The target is the transcription termination/antitermination protein NusG from Ferrovibrio sp. Its binding site spans strands, loops and helices, and combines aromatic and aliphatic side chains with several arginines.

Target sequence: MTDAGANAWFVAETQSRQERVAEAHLRRQGFETFLPQFRCLRRHARRTEMVSRPLFPGYVFVGLDPAQSRWRSVNGTVGCRRLVAFGDQPLPLPMRVLEALRGRQDAEGFIHMEDPLDKLPQGAPLRVTQGPFADLVGLFQTRDDAMRVILLLDLLGRPTRVTLPAHSVAAA

The starting design is an 84-residue helical minibinder: MTLKEKQLNVLLLLVEAARELAEEAFKNLEDPKKAMEEFNKMLDESVAKFKKAKNEDEEDKAMADFLHDSIVKIGKIQEKYKKR

Folding the sequences together gives this model.
């Protein structure tokens, strides 16, 4: 049901520490929401415990159709301050951001902060999932940085080192 | 890998996404290359702010500021460089 129809995603600024309250009230109005959270260890009073924290404190993502006039009701929703906009134009969240975050979610919905590419041996097969090389399988060579990987692809019979965004590859 | 390093990896992923969005948003402006240069400077500053953070509160603020500032900056640059 939730994945049927948000034509675009946007960012709602929330009141301090009211991200879940805002999410609940937005959902009651029929908006799709996504609150990216991760689990981390917190040391407090000399104890360590597992807690969940928003990846972006003070913000929640909202799926909506900006052509519908009711999107302005976000600004009046309990827990919300405003939809992030420039003037009267809400500014969309790139779908690549949403896809990257959702692709890191575990079964309980929390963002997995470890990157599985950090554990790959050289030569591991990776499938390119996006871009001009989509569906090709290349051999992992190394990470170029936190965001990019270098694969060895067979392009027209030639082994070629190609730098690709890390989010555009997956295990083959 | 530390939690901060894991957060940095996610931040850098999001920085690349913001760069791609800006490239599309700026392609029809008066001076797209200068618009991108200005935006990239803001992205570099956001990453530097996170790296310089000394505790979780500063790290959280840097993440939140990146999200807000990148969106708002696109709008500001579009107004600054719009064709007449």
């Amino acid at each position: 049901m939730t994945d049927a129809g948000a034509n675009a995603w946007f960012v709602a600024e929330t009141q301090s520490r009211q991200e879940r309250v805002a999410e609940a009230h937005l959902r009651r109005q029929g908006f799709e929401t996504f609150l990216p959270q991760f689990r981390c260890l917190r040391r407090h009073a000399r104890r360590t415990e597992m807690v969940s924290r928003p990846l972006f404190p003070g913000y929640v993502f909202v799926g909506l159709d900006p052509a519908q006039s009711r999107w302005r009701s976000v600004n009046g929703t309990v827990g919300c301050r405003r939809l992030v906009a420039f003037g009267d134009q809400p500014l969309p969240l790139p779908m690549r951001v949403l896809e990257a975050l959702r692709g890191r979610q575990d079964a309980e919905g929390f963002i997995h902060m470890e990157d599985p590419l950090d554990k790959l041996p050289q030569g591991a097969p990776l499938r390119v999932t996006q871009g001009p090389f989509a569906d090709l399988v290349g051999l992992f060579q190394t990470r170029d940085d936190a965001m990019r990987v270098i694969l060895l692809l067979d392009l027209l019979g030639r082994p070629t080192r190609v730098t690709l965004p890390a989010h555009s590859v997956a295990a083959a | 890998m530390t939690l901060k390093e894991k957060q940095l990896n996610v931040l850098l992923l999001l920085v690349e996404a913001a760069r791609e969005l800006a490239e599309e948003a700026f392609k029809n402006l008066e001076d797209p290359k200068k618009a991108m240069e200005e935006f990239n400077k803001m992205l570099d500053e956001s990453v530097a702010k996170f790296k310089k953070a000394k505790n979780e509160d500063e790290e959280d603020k840097a993440m939140a500021d990146f999200l807000h500032d990148s969106i708002v900056k696109i709008g500001k640059i579009q107004e600054k460089y719009k064709k007449r």

All structures and binding outcomes described here are computational predictions, and none has been measured.

The starting binder uses helices 1 and 3. On helix 1, L3 lies against target F38 and C40, while K6, Q7 and V10 gather around target M113. On helix 3, M63, A64, L67 and I71 cover a hydrophobic patch that includes target F56, Y59 and F61, and binder E56 and D60 form salt bridges with target R53. Each design is made from, and compared with, the best one so far, called the reference.

Adding L67H to the binder should make binding much weaker. In the reference, L67 on helix 3 sits among target V11, F56, Y59 and F61. With histidine, the binder cannot be placed reliably, so its new contacts are unknown. A polar imidazole is probably a poor substitute for leucine on this largely nonpolar surface. The starting design remains the reference.

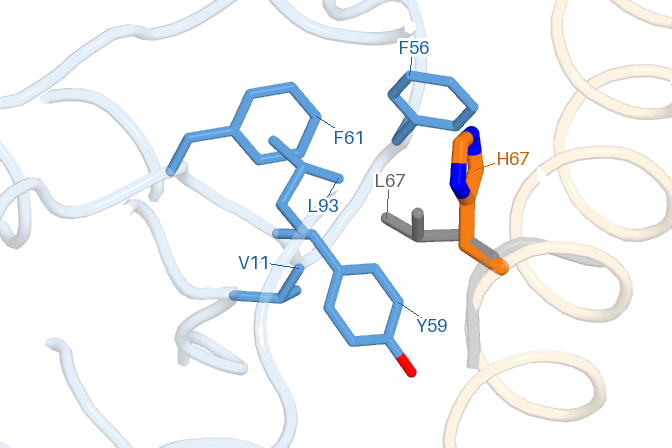
L67H is overlaid on the earlier pose near target V11, F56, Y59 and F61, with the old side chain gray, the new one orange and target residues blue. The close-ups each come from a single predicted structure, whose polar contacts are dashed; a bond that most other predictions lack is treated as absent in the text.

Put simply, Q7V+I77L is predicted to make the binder stick more tightly. Valine at position 7 of helix 1 touches target M113, as glutamine did, and its nonpolar side chain may suit methionine better. Position 77 on helix 3 has no persistent target contact with either residue. Elsewhere, binder E56 gains packing against target R53, and binder E16 leaves target M147. Neither mutation can be credited alone, and both enter the new reference.

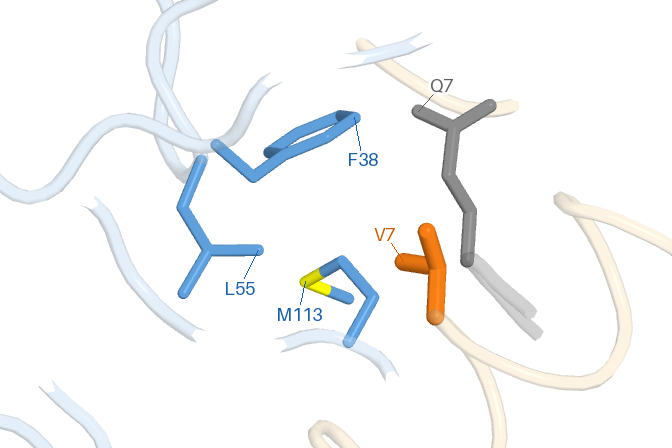
Q7V is shown with target F38, L55 and M113.

The K6N+V72I variant's computed affinity is about the same as the reference's. On helix 1, asparagine keeps the contact of K6 with target M113 but gives up the salt bridge to target E114. On helix 3, V72 only grazes the target, whereas I72 rests on target V84. Binder L3 also reaches target M113. These changes may be minor or may cancel, and neither mutation is kept.

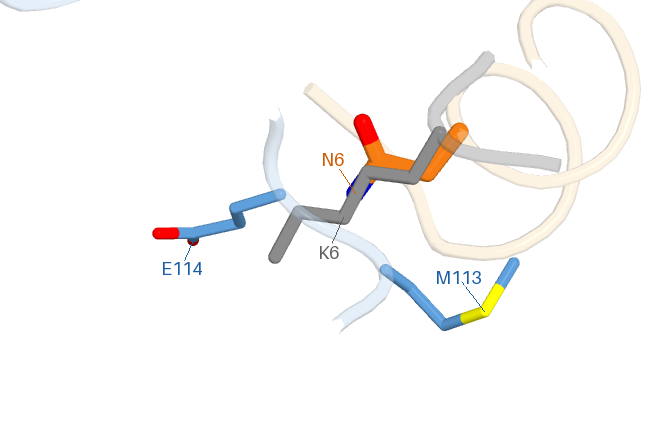
K6N is shown beside target M113 and E114.

Versus the reference, L67R+K76R is predicted to bind far worse. R67 still touches target F56 and Y59 and hydrogen-bonds to the backbone of P57, but it loses leucine's contacts with V11 and F61. Farther along helix 3, R76 lacks the packing of K76 against target F86. The pose shifts, separating binder L3 from target C40 and binder L14 from target V97 and L101. A charge in the hydrophobic patch is the likely cause, consistent with L67H, although K76R may contribute. The pair is discarded.

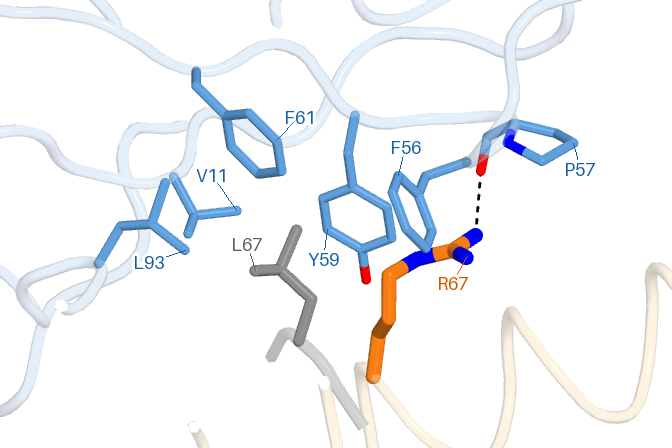
L67R is shown among target V11, F56, P57, Y59 and F61.

Modelled binding after K51M+F66L is much weaker. Position 51 on helix 2 makes no lasting target contact before or after, and position 66 on helix 3 loses only a glancing contact with target F56. Binder V10 gains target L55, while the salt bridge from binder K6 to target E114 disappears. These contacts do not explain so large a loss. One possibility is that the original residues support the binder's own fold. The reference is unchanged.

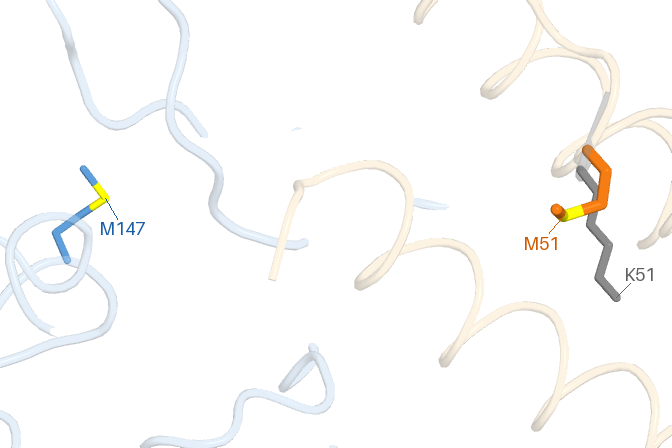
K51M is shown with target M147.

Carrying L3A+E56G, the modelled complex appears far less stable than the reference. Originally, L3 on helix 1 lies against target F38 and C40, and E56 on helix 3 both packs and pairs its charge with target R53. The variant yields no trustworthy placement. Shortening both side chains plausibly removes a hydrophobic and an electrostatic anchor, and glycine may also loosen the helix, but their shares of the loss cannot be separated. Both original residues stay.

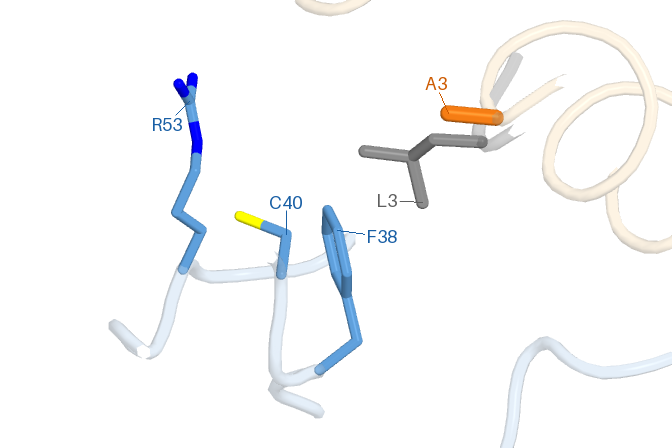
L3A is shown with target F38, C40 and R53.

Adding V7M should make little difference to predicted binding. Methionine meets target M113 just as valine does and picks up no further partner. This helix 1 position seems to accept either nonpolar side chain, with no benefit from extra length, so V7 is retained.

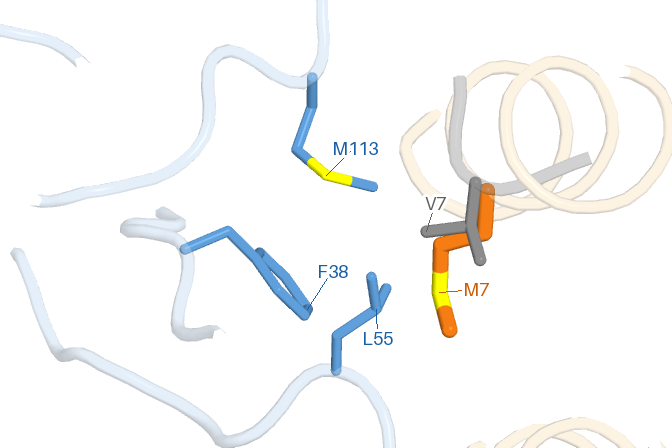
V7M is shown near target F38, L55 and M113.

In short, L13D+Q78R is expected to make the binder hold the target more tightly. On helix 1, L13 touches target A100, whereas D13 forms a salt bridge with target R104. Binder V10 also comes against R104, while binder K6 loses its bridge to target E114 and binder L14 leaves target V97. Position 78 on helix 3 has no sustained target contact in either form. Engaging R104 is the more evident explanation, although Q78R is not tested separately. This design becomes the reference.

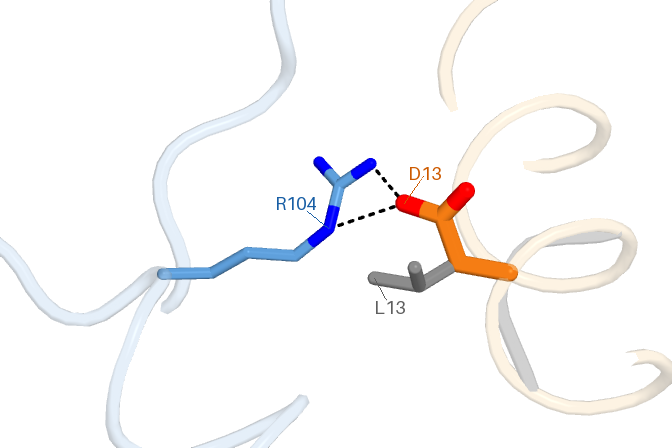
L13D is shown with target R104, with the earlier binder overlaid on the new pose.

The A64K variant's predicted affinity falls sharply. Both alanine and lysine at this helix 3 position contact target Y59, and binder L14 regains target V97, so the contacts alone do not account for the drop. A long, charged side chain may be hard to accommodate where the helix lies over the aromatic patch. A64 is kept.

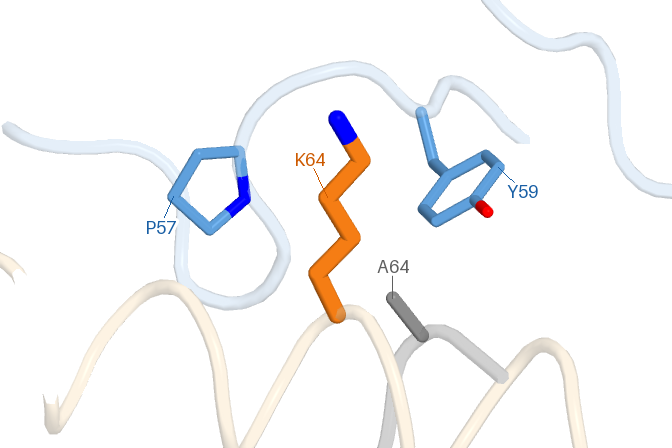
A64K is shown beside target P57 and Y59.

Compared with the reference, D13S+L14M is computed to bind worse. Serine loses the salt bridge to target R104 and finds no stable replacement. Next to it on helix 1, M14 keeps leucine's contacts with target F56 and L101 and adds V97. Binder V10 also parts from target R104, and binder A17 from target R96. Reduced engagement of these arginines probably outweighs the added packing, though methionine itself may be unfavorable. Neither mutation is carried forward.

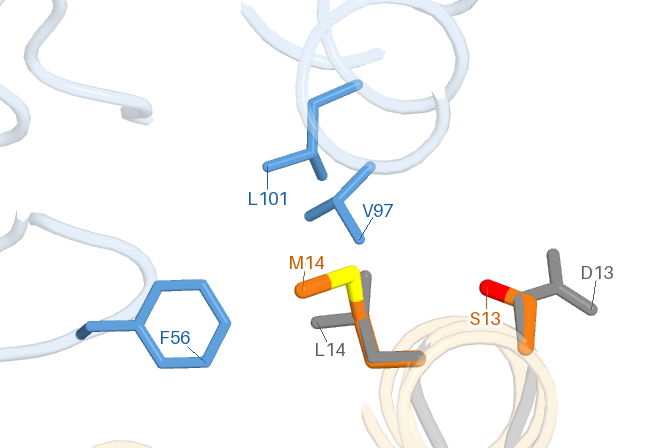
D13S+L14M is shown with target F56, V97 and L101, with the earlier binder overlaid on the new pose.

Predicted binding after L21H is stronger. L21 on helix 1 touches only target P94. Histidine preserves that contact, lies against target R96 and hydrogen-bonds to the backbone of target M95, while binder I71 gains target L93. The gain belongs to this single mutation, and it suggests that an accessible stretch of target backbone rewards a polar partner that leucine cannot supply. H21 joins the reference.

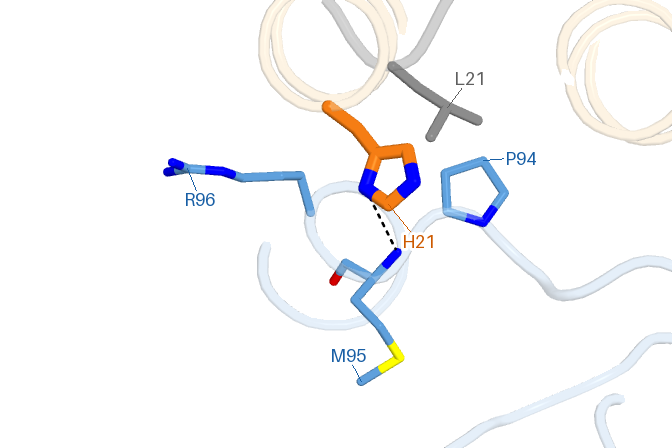
L21H is shown with target P94, M95 and R96.

With H21E, the computed complex appears about as stable as the reference. Glutamate still contacts target P94 and R96, but it exchanges the hydrogen bond to the M95 backbone for one to the R96 backbone and adds a salt bridge with R96. The charge pair brings no evident net gain, so packing combined with a backbone hydrogen bond may be what matters. H21 stays.

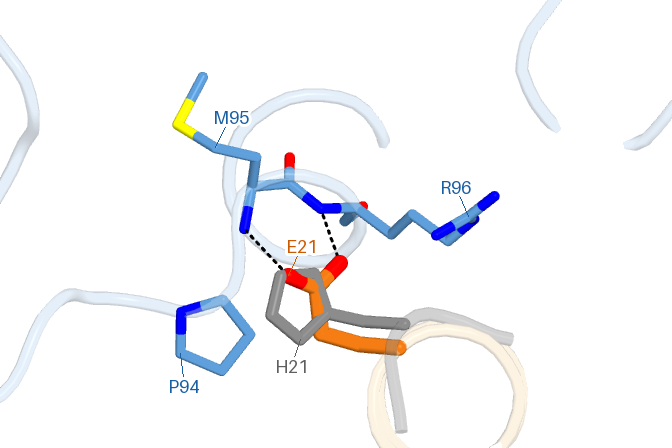
H21E is shown with target P94, M95 and R96.

Introducing D13Y should leave modelled binding essentially unchanged. Tyrosine replaces the salt bridge to target R104 with packing against target A100 and R104, and binder M1 loses target P116. An aromatic ring can lie favorably along an arginine, which may compensate for the missing charge. Aspartate and tyrosine both reach R104, whereas the leucine and serine of the less favored designs do not. The reference keeps D13.

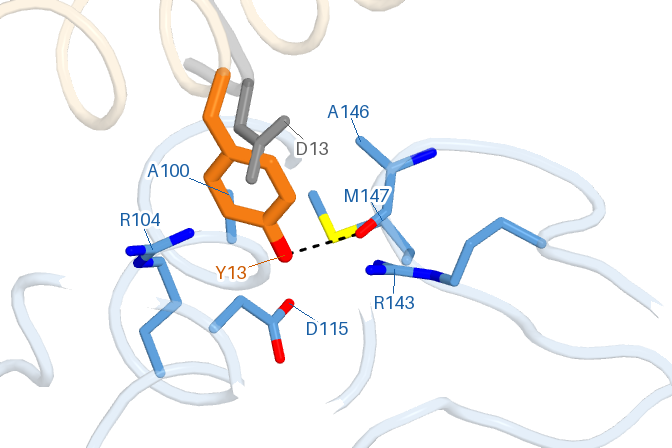
D13Y is shown with target A100, R104, D115, R143, A146 and M147.

Put simply, V10L+I74M is predicted to leave the binder sticking much as before. On helix 1, L10 retains valine's contacts with target R104 and M113 and extends to L55. On helix 3, M74 rests on target P94 as isoleucine does. Both positions appear to tolerate these hydrophobic exchanges, and the pair is not adopted.

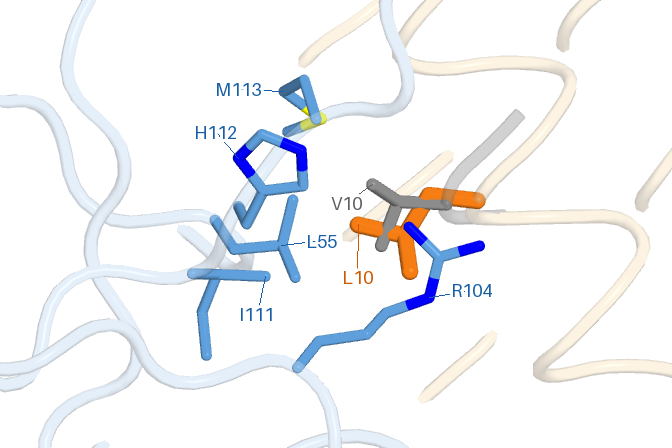
V10L is shown among target L55, R104, I111, H112 and M113.

The A17R+K76L variant's expected affinity is maintained. R17 on helix 1 keeps alanine's contacts with target R96 and V97 and adds A100, although proximity to the positive R96 may offset that packing. L76 lies on target F86 as lysine does, which suggests that this contact relies on hydrocarbon more than charge. The reference stays as it is.

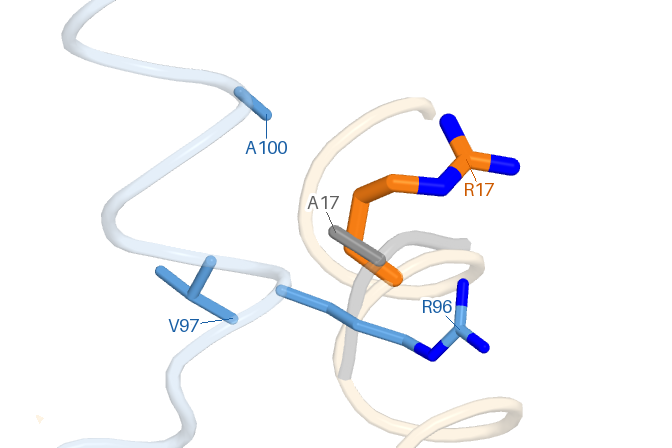
A17R is shown with target R96, V97 and A100.

Versus the reference, A64G+I71V is predicted to bind about equally well. Both mutations shrink side chains on helix 3. Where alanine sits against target Y59, glycine only brushes F56 and Y59. V71 keeps target L91 but loses isoleucine's contacts with target V11 and L93. Binder L67 now reaches target V11, which may partly make up the difference. Neither mutation is retained.

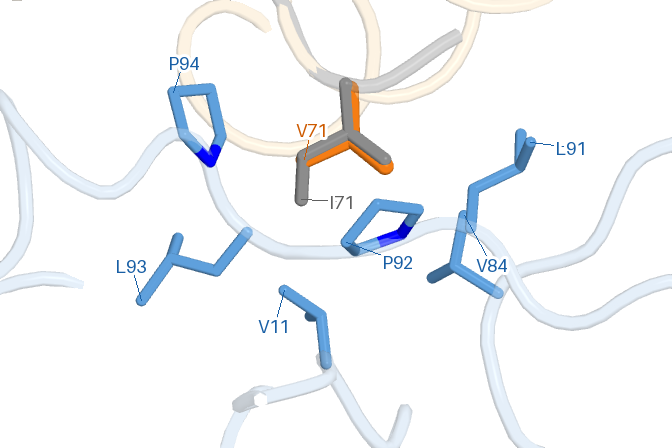
I71V is shown with target V11, V84, L91, P92, L93 and P94.

The best design overall carries Q7V+L13D+L21H+I77L+Q78R. It is predicted to bind far better than the starting design, and its interface is modelled with confidence.

Final sequence: MTLKEKVLNVLLDLVEAAREHAEEAFKNLEDPKKAMEEFNKMLDESVAKFKKAKNEDEEDKAMADFLHDSIVKIGKLREKYKKR

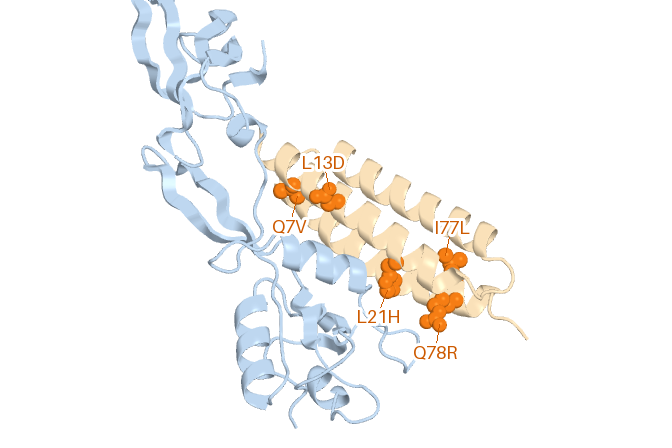
The whole final complex is shown with the target pale blue, the binder pale orange and the side chains that differ from the start as orange spheres.

The predictions favor a binder whose helix 3 covers the target's hydrophobic patch with nonpolar side chains. Binder L67 lies on target F56, Y59 and F61, flanked by binder M63, a small residue at 64 and an aliphatic one at 71. Beside this core, the favored designs keep binder L3 on target F38 and C40, and nonpolar residues at binder positions 7 and 10 against target M113.

The target's arginines call for complementary partners. In the final model, binder E56 pairs with target R42 and R53, binder D60 with R53, and binder E20 with R96. Binder position 13 does best with a side chain that engages target R104, either aspartate or tyrosine. Position 21 does best with one that packs against target P94 and R96 and hydrogen-bonds to the nearby backbone, either histidine or glutamate.

The predictions disfavor histidine or arginine at binder position 67 and lysine at 64, as well as the combinations L3A+E56G, D13S+L14M and, for less clear reasons, K51M+F66L. Designs that enlarge the side chains at 7, 10 or 17 bring no predicted gain, so matching the local chemistry appears to matter more than adding contact.